The target was a bacterial cyclophilin-like domain-containing protein, possibly one domain of a larger chain. Its binding site was rich in aromatic side chains, spread over strands and loops among charged and polar residues.

Target sequence: MDIRFIFDDKTVSATLENNEITRDFIEQLPLTFALEDYAQTEKIAYLPRKLITTNAPKGSKGMRGDISYYAPWGNLVVFYKDFGFANGLIHLGEINEGLERFTRGGNLTVTIEVAE

Starting antibody Fv: VH: QVQLVQSGAEVKKPGASVKVSCKASGYTLKYVSISWVRQAPGQGIEWMGWIFPASGNTNYAQKVQGRVTMTTDRSTSTAYMDLRSLRSDDTAVYYCARWVPHRQKFLSPEERDVVWGQGTTVTVSS VL: DVVMTQSPLSLPVTLGQPASISCRSSQSLVDEGGNIYLNWFQQRPGQSPRRLIYKGSNRASGVPDRFSGSGSGTDFTLKISRVEAEDVGFYYCMQDMWLYYTFGGGTKVEIK

Predicted starting complex, target first:
Amino acid sequence: MDIRFIFDDKTVSATLENNEITRDFIEQLPLTFALEDYAQTEKIAYLPRKLITTNAPKGSKGMRGDISYYAPWGNLVVFYKDFGFANGLIHLGEINEGLERFTRGGNLTVTIEVAE
Amino acid sequence: QVQLVQSGAEVKKPGASVKVSCKASGYTLKYVSISWVRQAPGQGIEWMGWIFPASGNTNYAQKVQGRVTMTTDRSTSTAYMDLRSLRSDDTAVYYCARWVPHRQKFLSPEERDVVWGQGTTVTVSS
Amino acid sequence: DVVMTQSPLSLPVTLGQPASISCRSSQSLVDEGGNIYLNWFQQRPGQSPRRLIYKGSNRASGVPDRFSGSGSGTDFTLKISRVEAEDVGFYYCMQDMWLYYTFGGGTKVEIK
Repeated sequence: MDIRFIFDDKTVSATLENNEITRDFIEQLPLTFALEDYAQTEKIAYLPRKLITTNAPKGSKGMRGDISYYAPWGNLVVFYKDFGFANGLIHLGEINEGLERFTRGGNLTVTIEVAE
Repeated sequence: QVQLVQSGAEVKKPGASVKVSCKASGYTLKYVSISWVRQAPGQGIEWMGWIFPASGNTNYAQKVQGRVTMTTDRSTSTAYMDLRSLRSDDTAVYYCARWVPHRQKFLSPEERDVVWGQGTTVTVSS
Repeated sequence: DVVMTQSPLSLPVTLGQPASISCRSSQSLVDEGGNIYLNWFQQRPGQSPRRLIYKGSNRASGVPDRFSGSGSGTDFTLKISRVEAEDVGFYYCMQDMWLYYTFGGGTKVEIK
């Protein structure tokens, strides 16, 4: 399943896994929010509705380029550096190209939508 | 230093509700949760739930699911625990605690500490 | 839900002697990345709890080095190498691996 991140100057494409959690995420799109930096490794934004995680793996490894959901906080995350394993971290997909757009400092206003 | 100050003791009748406040002061990390626990007289510690203030995300213990609501007011740095349909076995000291999630890195030992409120005694009697 | 079982329930000790408290979980508290989700708390009479150990073996800020935690998987131990009078109180293990948290039933430490 393909989605895109629309910034003011660039569109970045991504590919999601095809499972219950990613379909639940897709149902919330389009979304516009300010991605905020966390720990100089990732950009995050809180979803307006938490995802259904009952059948998800207990945790996953956050690797550069990954799109994940962190259940304890209820946020989407895009890793632009390797983070490592965390319980409650659920892999959704990955950025195809243009990951560097996420490394800029400060908040990044973005619209996320299903790609056609 | 981070401190958590809770509201004062409460005496309630069965069937009533109680709302305990927990105000944070001092330096506060952005990515923390507030857990609520209780301790009945002469008993151990029972976890009731947590709230992640930045998102409002919550999770409640099964035993109190349906009777508890946890909220925050970020403008006042205050967390609230509202327990409804009180019973005599809800008599306890209620504590809030600031929790630093496992995934947070690059914190000093003091920043990672669990910070507890002083406790709020809630007595439910007919 | 995960069950946390402590032993002993009561632990009378002699000042200056070692003490050991056991905690067993019904499920592993170690994730696939090797992270350990076991905590130890101390509660002195009339006080709020205080974390002693996090991540199985890390001492919290200001905790004396006579306190140590060990174990992995489902079996964990808190040791006090030389018990002092101020160590009297209740000790709880606690898991924070899941979206819900679980405390053990507690161990009362008292001086003989």

All structures and changes in binding were computed, and none was measured in the laboratory. Residues are numbered sequentially along each chain; those marked VH or VL belong to the binder, and all others to the target.

The first trial made VH Arg103Val in CDR-H3, where the arginine formed a salt bridge with Glu42 and lay against Tyr70, Trp73 and Phe83. On evaluation, this binder was predicted to bind more weakly than the starting design and was set aside. Valine only grazed Tyr70, probably lacking both the reach to cover the aromatic rings and the charge to pair with the glutamate.

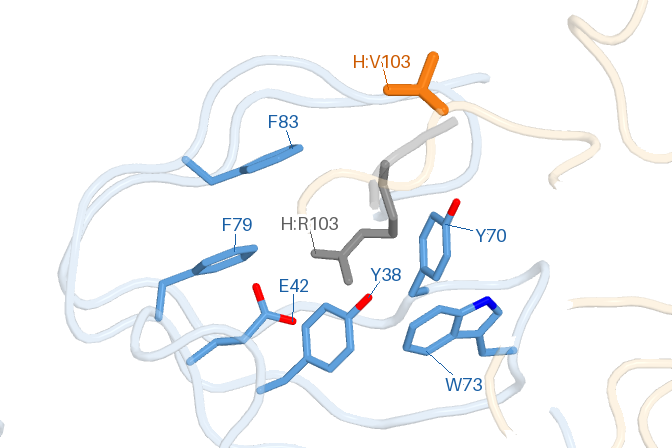
VH Arg103Val is shown with the old side chain in gray, the new one in orange, and target residues including Glu42, Tyr70, Trp73 and Phe83 in blue. These views use one predicted model apiece and draw its polar contacts as dashes; the discussion ignores those that don't recur across predictions.

The second trial made VL Trp98Leu in CDR-L3, replacing an indole that rested on Lys58. This mutation strengthened predicted binding and was carried forward. Leucine hardly reached Lys58; elsewhere, VH Arg103 gained contact with Tyr38, while VH Lys105 lost its hydrogen bond to the Phe83 backbone. A smaller side chain may have let the loops settle differently, but the contacts did not clearly explain the gain.

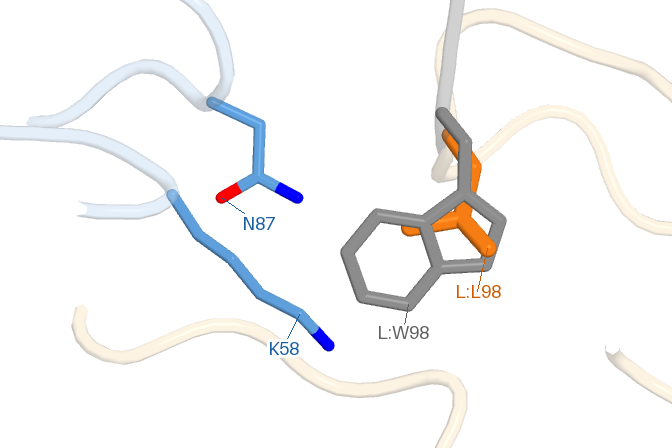
VL Trp98Leu is shown beside target Lys58 and Asn87.

The third trial made VH Arg103Leu, at an arginine that now touched Tyr38 as well as Tyr70, Trp73 and Phe83 and still paired with Glu42. In the prediction, it came out far behind the best design so far. Leucine kept only Tyr70, although VH Phe106 picked up Thr41. As with valine, hydrophobicity seemed a poor substitute for a long side chain ending in a flat, positive group.

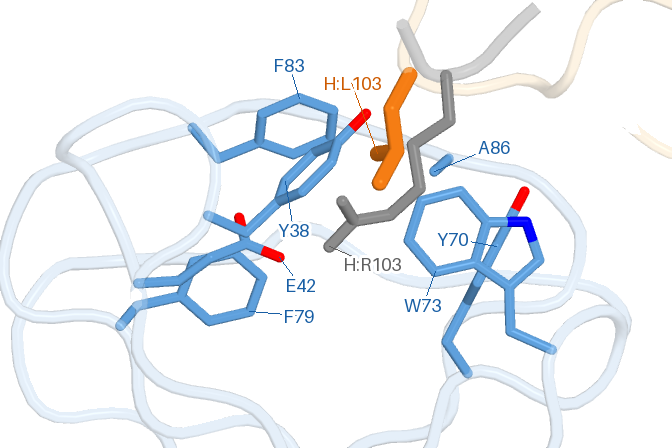
VH Arg103Leu is shown among target residues including Tyr38, Glu42, Tyr70, Trp73 and Phe83.

The fourth trial made VH Phe52His/Phe106Gly. The first phenylalanine, in CDR-H2, lay against Tyr46 and Trp73, whereas the second, in CDR-H3, had no stable target partner. In this variant, the modelled interaction was greatly weakened. Histidine still met both rings, glycine brushed Ala39, and VH Lys105 gained a hydrogen bond to the Asp82 backbone. However, VH Tyr31 left Trp73, and hydrogen bonds from VH Asn57 to Ala71 and VH Thr58 to Lys50 disappeared. The loops may have shifted, though neither mutation could be blamed alone.

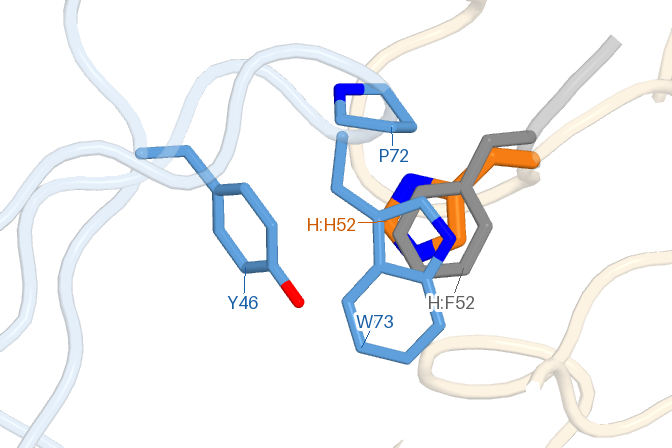
VH Phe52His is shown with target Tyr46, Pro72 and Trp73.

The fifth trial changed the same ring beside Tyr46 and Trp73 through the single mutation VH Phe52Ile. The resulting complex was predicted to be much looser than that of the best design so far. Isoleucine retained both neighbours and VL Leu98 reached Asn87, but VH Arg103 lost Tyr38, and VH Asn57 traded its hydrogen bonds to the Ala71 and Pro72 backbone for bonding to that of Trp73. A branched side chain probably seated CDR-H2 differently from a flat ring.

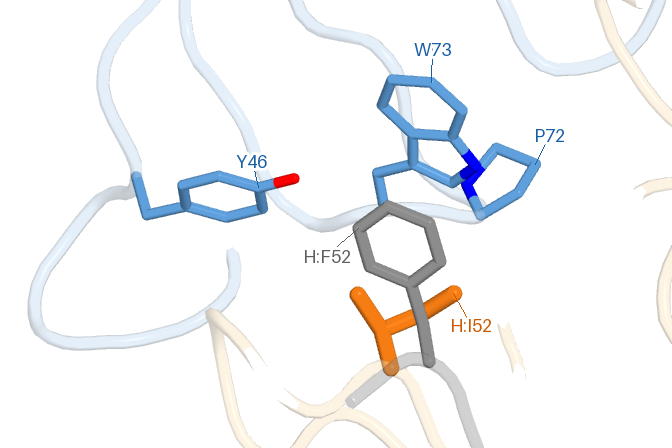
VH Phe52Ile is shown with target Tyr46, Pro72 and Trp73.

The sixth trial made VH Ala54Gly/Ser55Asp in CDR-H2. Both original residues touched Tyr46, and the serine also hydrogen-bonded to the Trp73 backbone. Introducing the pair gave far looser computed binding. Neither new residue could be placed reliably, so their contacts remained unknown. Glycine may have made the loop too flexible, or aspartate may have been poorly accommodated beside the target backbone.

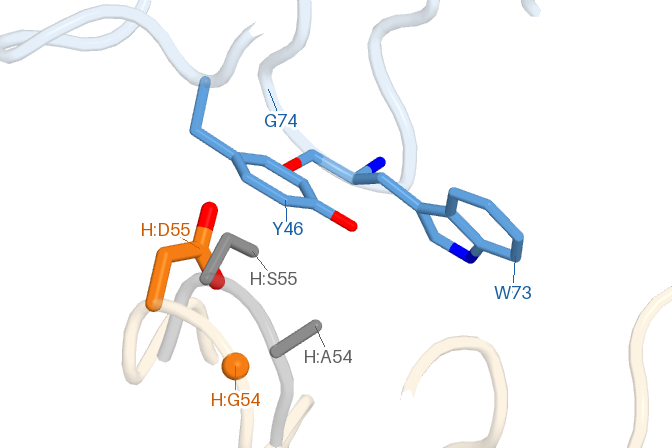
VH Ala54Gly/Ser55Asp is shown near target Tyr46, Trp73 and Gly74.

The seventh trial evaluated VH Ala54Phe, enlarging the methyl group that touched Tyr46. This binder was expected to bind much more weakly than the best design so far. Phenylalanine still met Tyr46 but found no additional partner, and VH Arg103 lost Tyr38. Crowding was a plausible cause, although the contacts changed little for so large a loss.

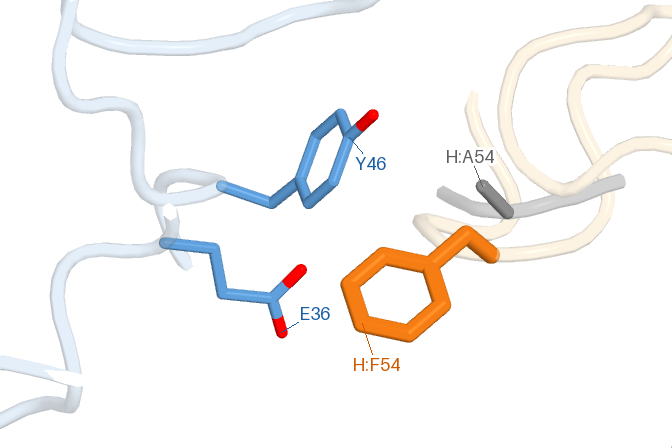
VH Ala54Phe is shown with target Glu36 and Tyr46.

The eighth trial made VH Pro101Asp in CDR-H3, where proline leaned on Trp73. The mutation strengthened modelled binding and joined VL Trp98Leu in the best design so far. Aspartate lay against both Tyr70 and Trp73 and hydrogen-bonded to each. Tyrosine and tryptophan carry hydrogen-bond donors at their ring edges, and a carboxylate could probably satisfy these as the proline ring could not.

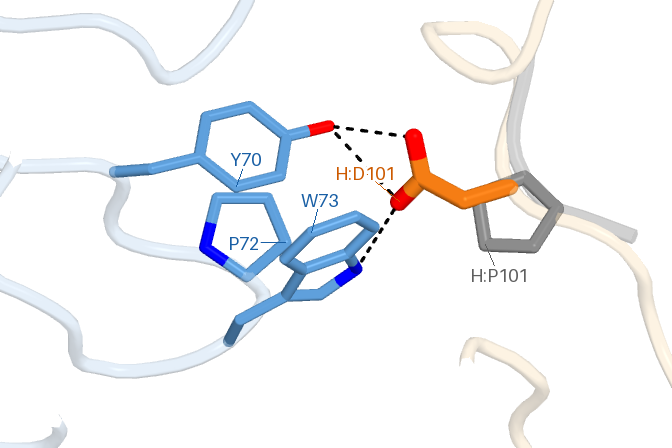
VH Pro101Asp is shown with target Tyr70, Pro72 and Trp73.

The ninth trial made VH Phe52Val, shortening the side chain that met Tyr46 and Trp73. Its predicted binding fell far behind that of the best design so far. Valine reached Trp73 but not Tyr46, and VH Arg103 exchanged Tyr38 for Ala86. The small side chain apparently could not span the surface that phenylalanine had covered.

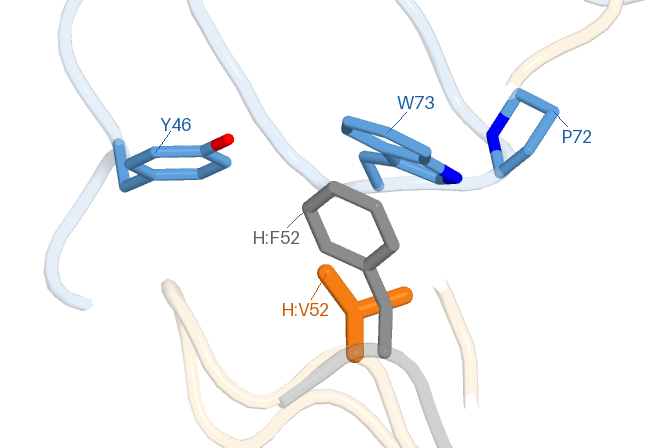
VH Phe52Val is shown beside target Tyr46, Pro72 and Trp73.

The tenth trial made VH Ser55Tyr, replacing the serine that touched Tyr46 and hydrogen-bonded to the Trp73 backbone. In this variant, the computed interaction was severely weakened. The tyrosine's position was too uncertain for contacts to be assigned. Together with the earlier aspartate-containing pair, the result suggested a preference for a small, neutral hydrogen-bonding residue here.

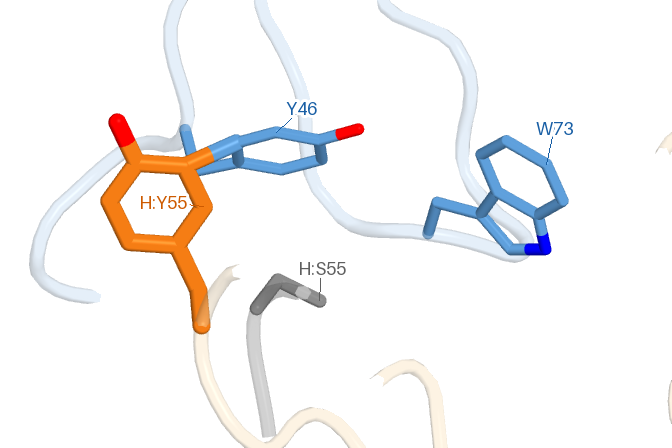
VH Ser55Tyr is shown near target Tyr46 and Trp73.

The eleventh trial made VH Lys105Ser/VL Asn58Ser. In the best design so far, the CDR-H3 lysine rested on Phe83 and once again hydrogen-bonded to its backbone, while the CDR-L2 asparagine made no consistent target contact. The new complex was predicted to be about as tight as before, and the pair was not retained. Neither serine engaged the target steadily, suggesting that the lysine's contacts contributed little, unless the mutations offset each other.

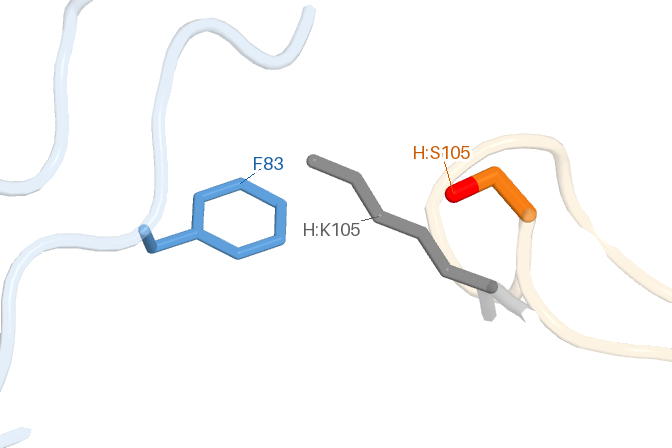
VH Lys105Ser is shown with target Phe83.

The twelfth trial made VH Tyr31Met/Phe52Met. The CDR-H1 tyrosine hydrogen-bonded to Glu36 and touched Tyr38 and Trp73, while the phenylalanine spanned Tyr46 and Trp73. Introducing both methionines led to much looser predicted binding. VH Met31 touched Tyr38 and Ile44 without bonding to Glu36, and VH Met52 kept only Trp73. VH Asn57 lost its hold on Ala71 and Trp73, as did VH Thr58 on Lys50. New contacts from VH Gln104 to Tyr38 and VL Asn35 to the Phe85 backbone apparently could not make up for the missing rings, whose separate contributions remained unresolved.

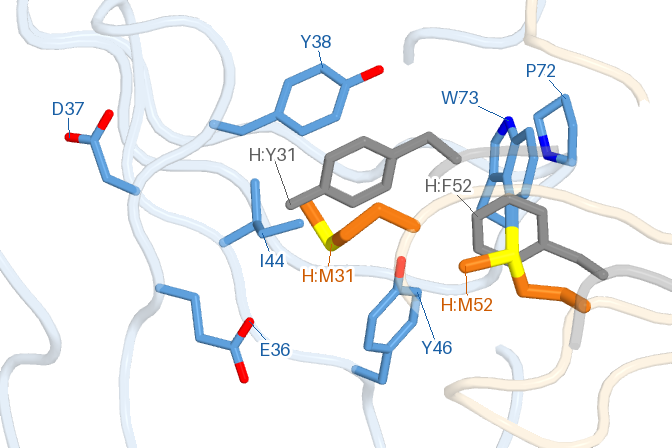
VH Tyr31Met/Phe52Met is shown among target residues including Glu36, Tyr38, Ile44, Tyr46 and Trp73.

The thirteenth trial evaluated VH Phe52Leu/Lys105Met, changing the ring against Tyr46 and Trp73 and the lysine against Phe83. This binder was computed to bind far more weakly than the best design so far. Leucine kept both aromatic neighbours, but methionine had no lasting contact. CDR-H3 also changed partners: VH Gln104 met Trp73, VH Phe106 met Tyr38 and Ala39, and VH Arg103 left Tyr38. Because replacing the lysine had been tolerated earlier, loss of the phenyl ring was the likelier cause, though this trial did not isolate it.

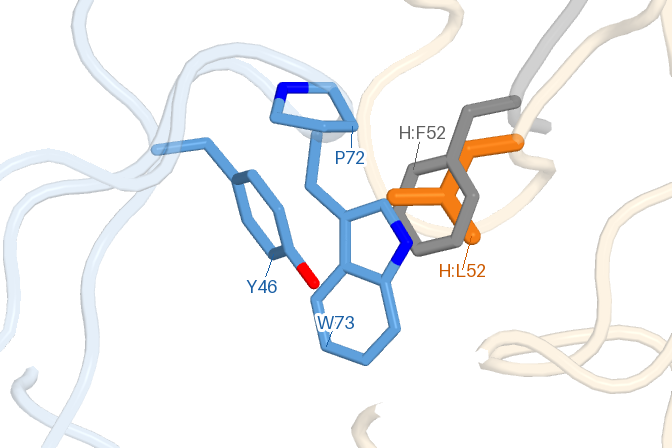
VH Phe52Leu is shown with target Tyr46, Pro72 and Trp73.

The fourteenth trial made VH Ala54Pro/Ser108Thr. The alanine touched Tyr46, while the CDR-H3 serine had no regular contact with the target. The pair strengthened predicted binding and was carried forward. Proline stayed against Tyr46, threonine found no steady partner, and VL Leu98 gained contact with Asn87. Proline may have stiffened CDR-H2 without the bulk of phenylalanine, but an indirect contribution from threonine could not be excluded.

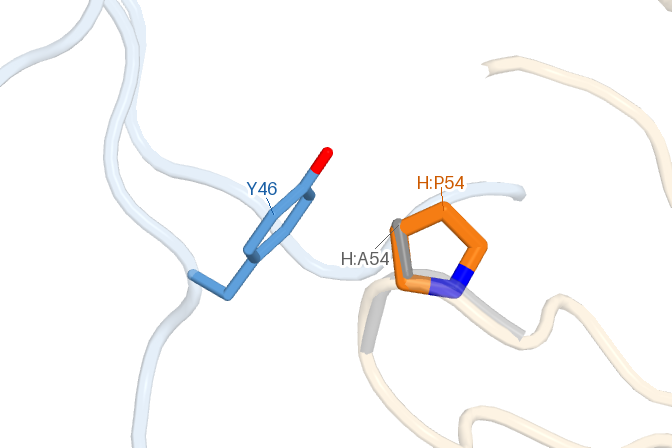
VH Ala54Pro is shown beside target Tyr46.

The fifteenth trial made VL Gly33Leu in CDR-L1, where glycine only skimmed Phe85. In the prediction, it came out behind the best design so far and was not kept. Leucine made fuller contact with Phe85, but VL Leu98 lost Asn87. The added side chain may have displaced the VL loops or strained a backbone shape suited to glycine.

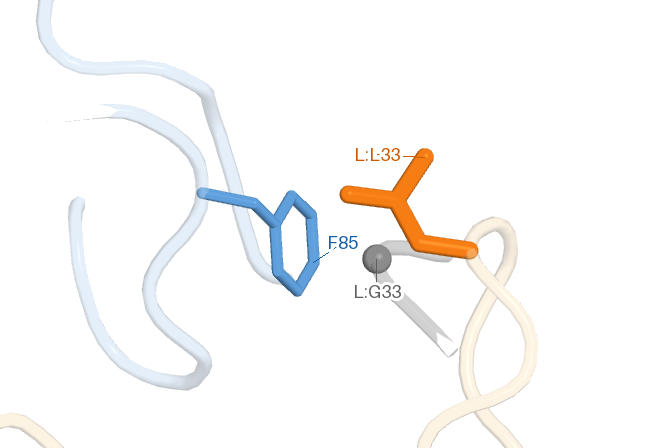
VL Gly33Leu is shown beside target Phe85.

The best design overall combined VL Trp98Leu with VH Ala54Pro/Pro101Asp/Ser108Thr. It was predicted to bind far more strongly than the starting design, and its interface was modelled with confidence.

Final sequence: VH: QVQLVQSGAEVKKPGASVKVSCKASGYTLKYVSISWVRQAPGQGIEWMGWIFPPSGNTNYAQKVQGRVTMTTDRSTSTAYMDLRSLRSDDTAVYYCARWVDHRQKFLTPEERDVVWGQGTTVTVSS VL: DVVMTQSPLSLPVTLGQPASISCRSSQSLVDEGGNIYLNWFQQRPGQSPRRLIYKGSNRASGVPDRFSGSGSGTDFTLKISRVEAEDVGFYYCMQDMLLYYTFGGGTKVEIK

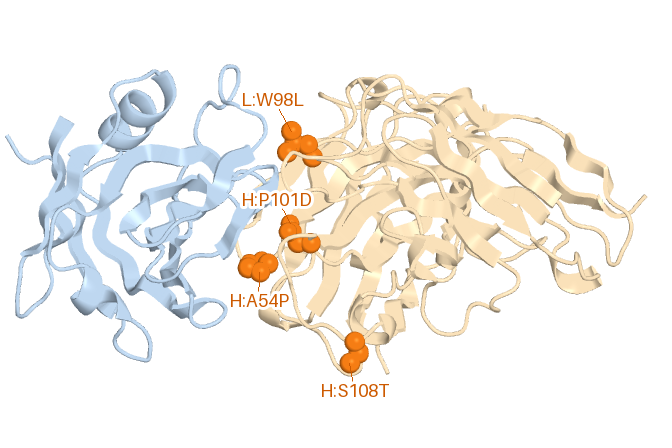
The whole final complex is shown with the target in pale blue, the binder in pale orange, and the side chains that differ from the start as orange spheres.

The predictions favored a binder that matched both the faces and the polar edges of the target's aromatic residues. In CDR-H3, this meant a long, positive side chain, VH Arg103, pairing with Glu42 amid Tyr38, Tyr70 and Phe83, and a short hydrogen-bond acceptor, VH Asp101, engaging Tyr70 and Trp73. In CDR-H2, it meant the phenyl ring of VH Phe52 against Tyr46 and Trp73, a compact residue such as proline at VH position 54, and the small hydroxyl-bearing VH Ser55 beside the Trp73 backbone. Around this core, VH Lys30 and VH Tyr31 held Glu36, and VH Asn57 bonded to the Ala71 and Pro72 backbone, although none of these was tested alone. Leucine was preferred to tryptophan at VL position 98, and VH Lys105 appeared replaceable.

The predictions disfavored shorter aliphatic residues at VH position 103, every tested variant lacking VH Phe52, bulky rings at VH positions 54 and 55 or the glycine–aspartate pair there, and leucine at VL position 33. Keeping or adding a hydrophobic contact was often insufficient, apparently because the side chain also had to leave the surrounding loops well seated.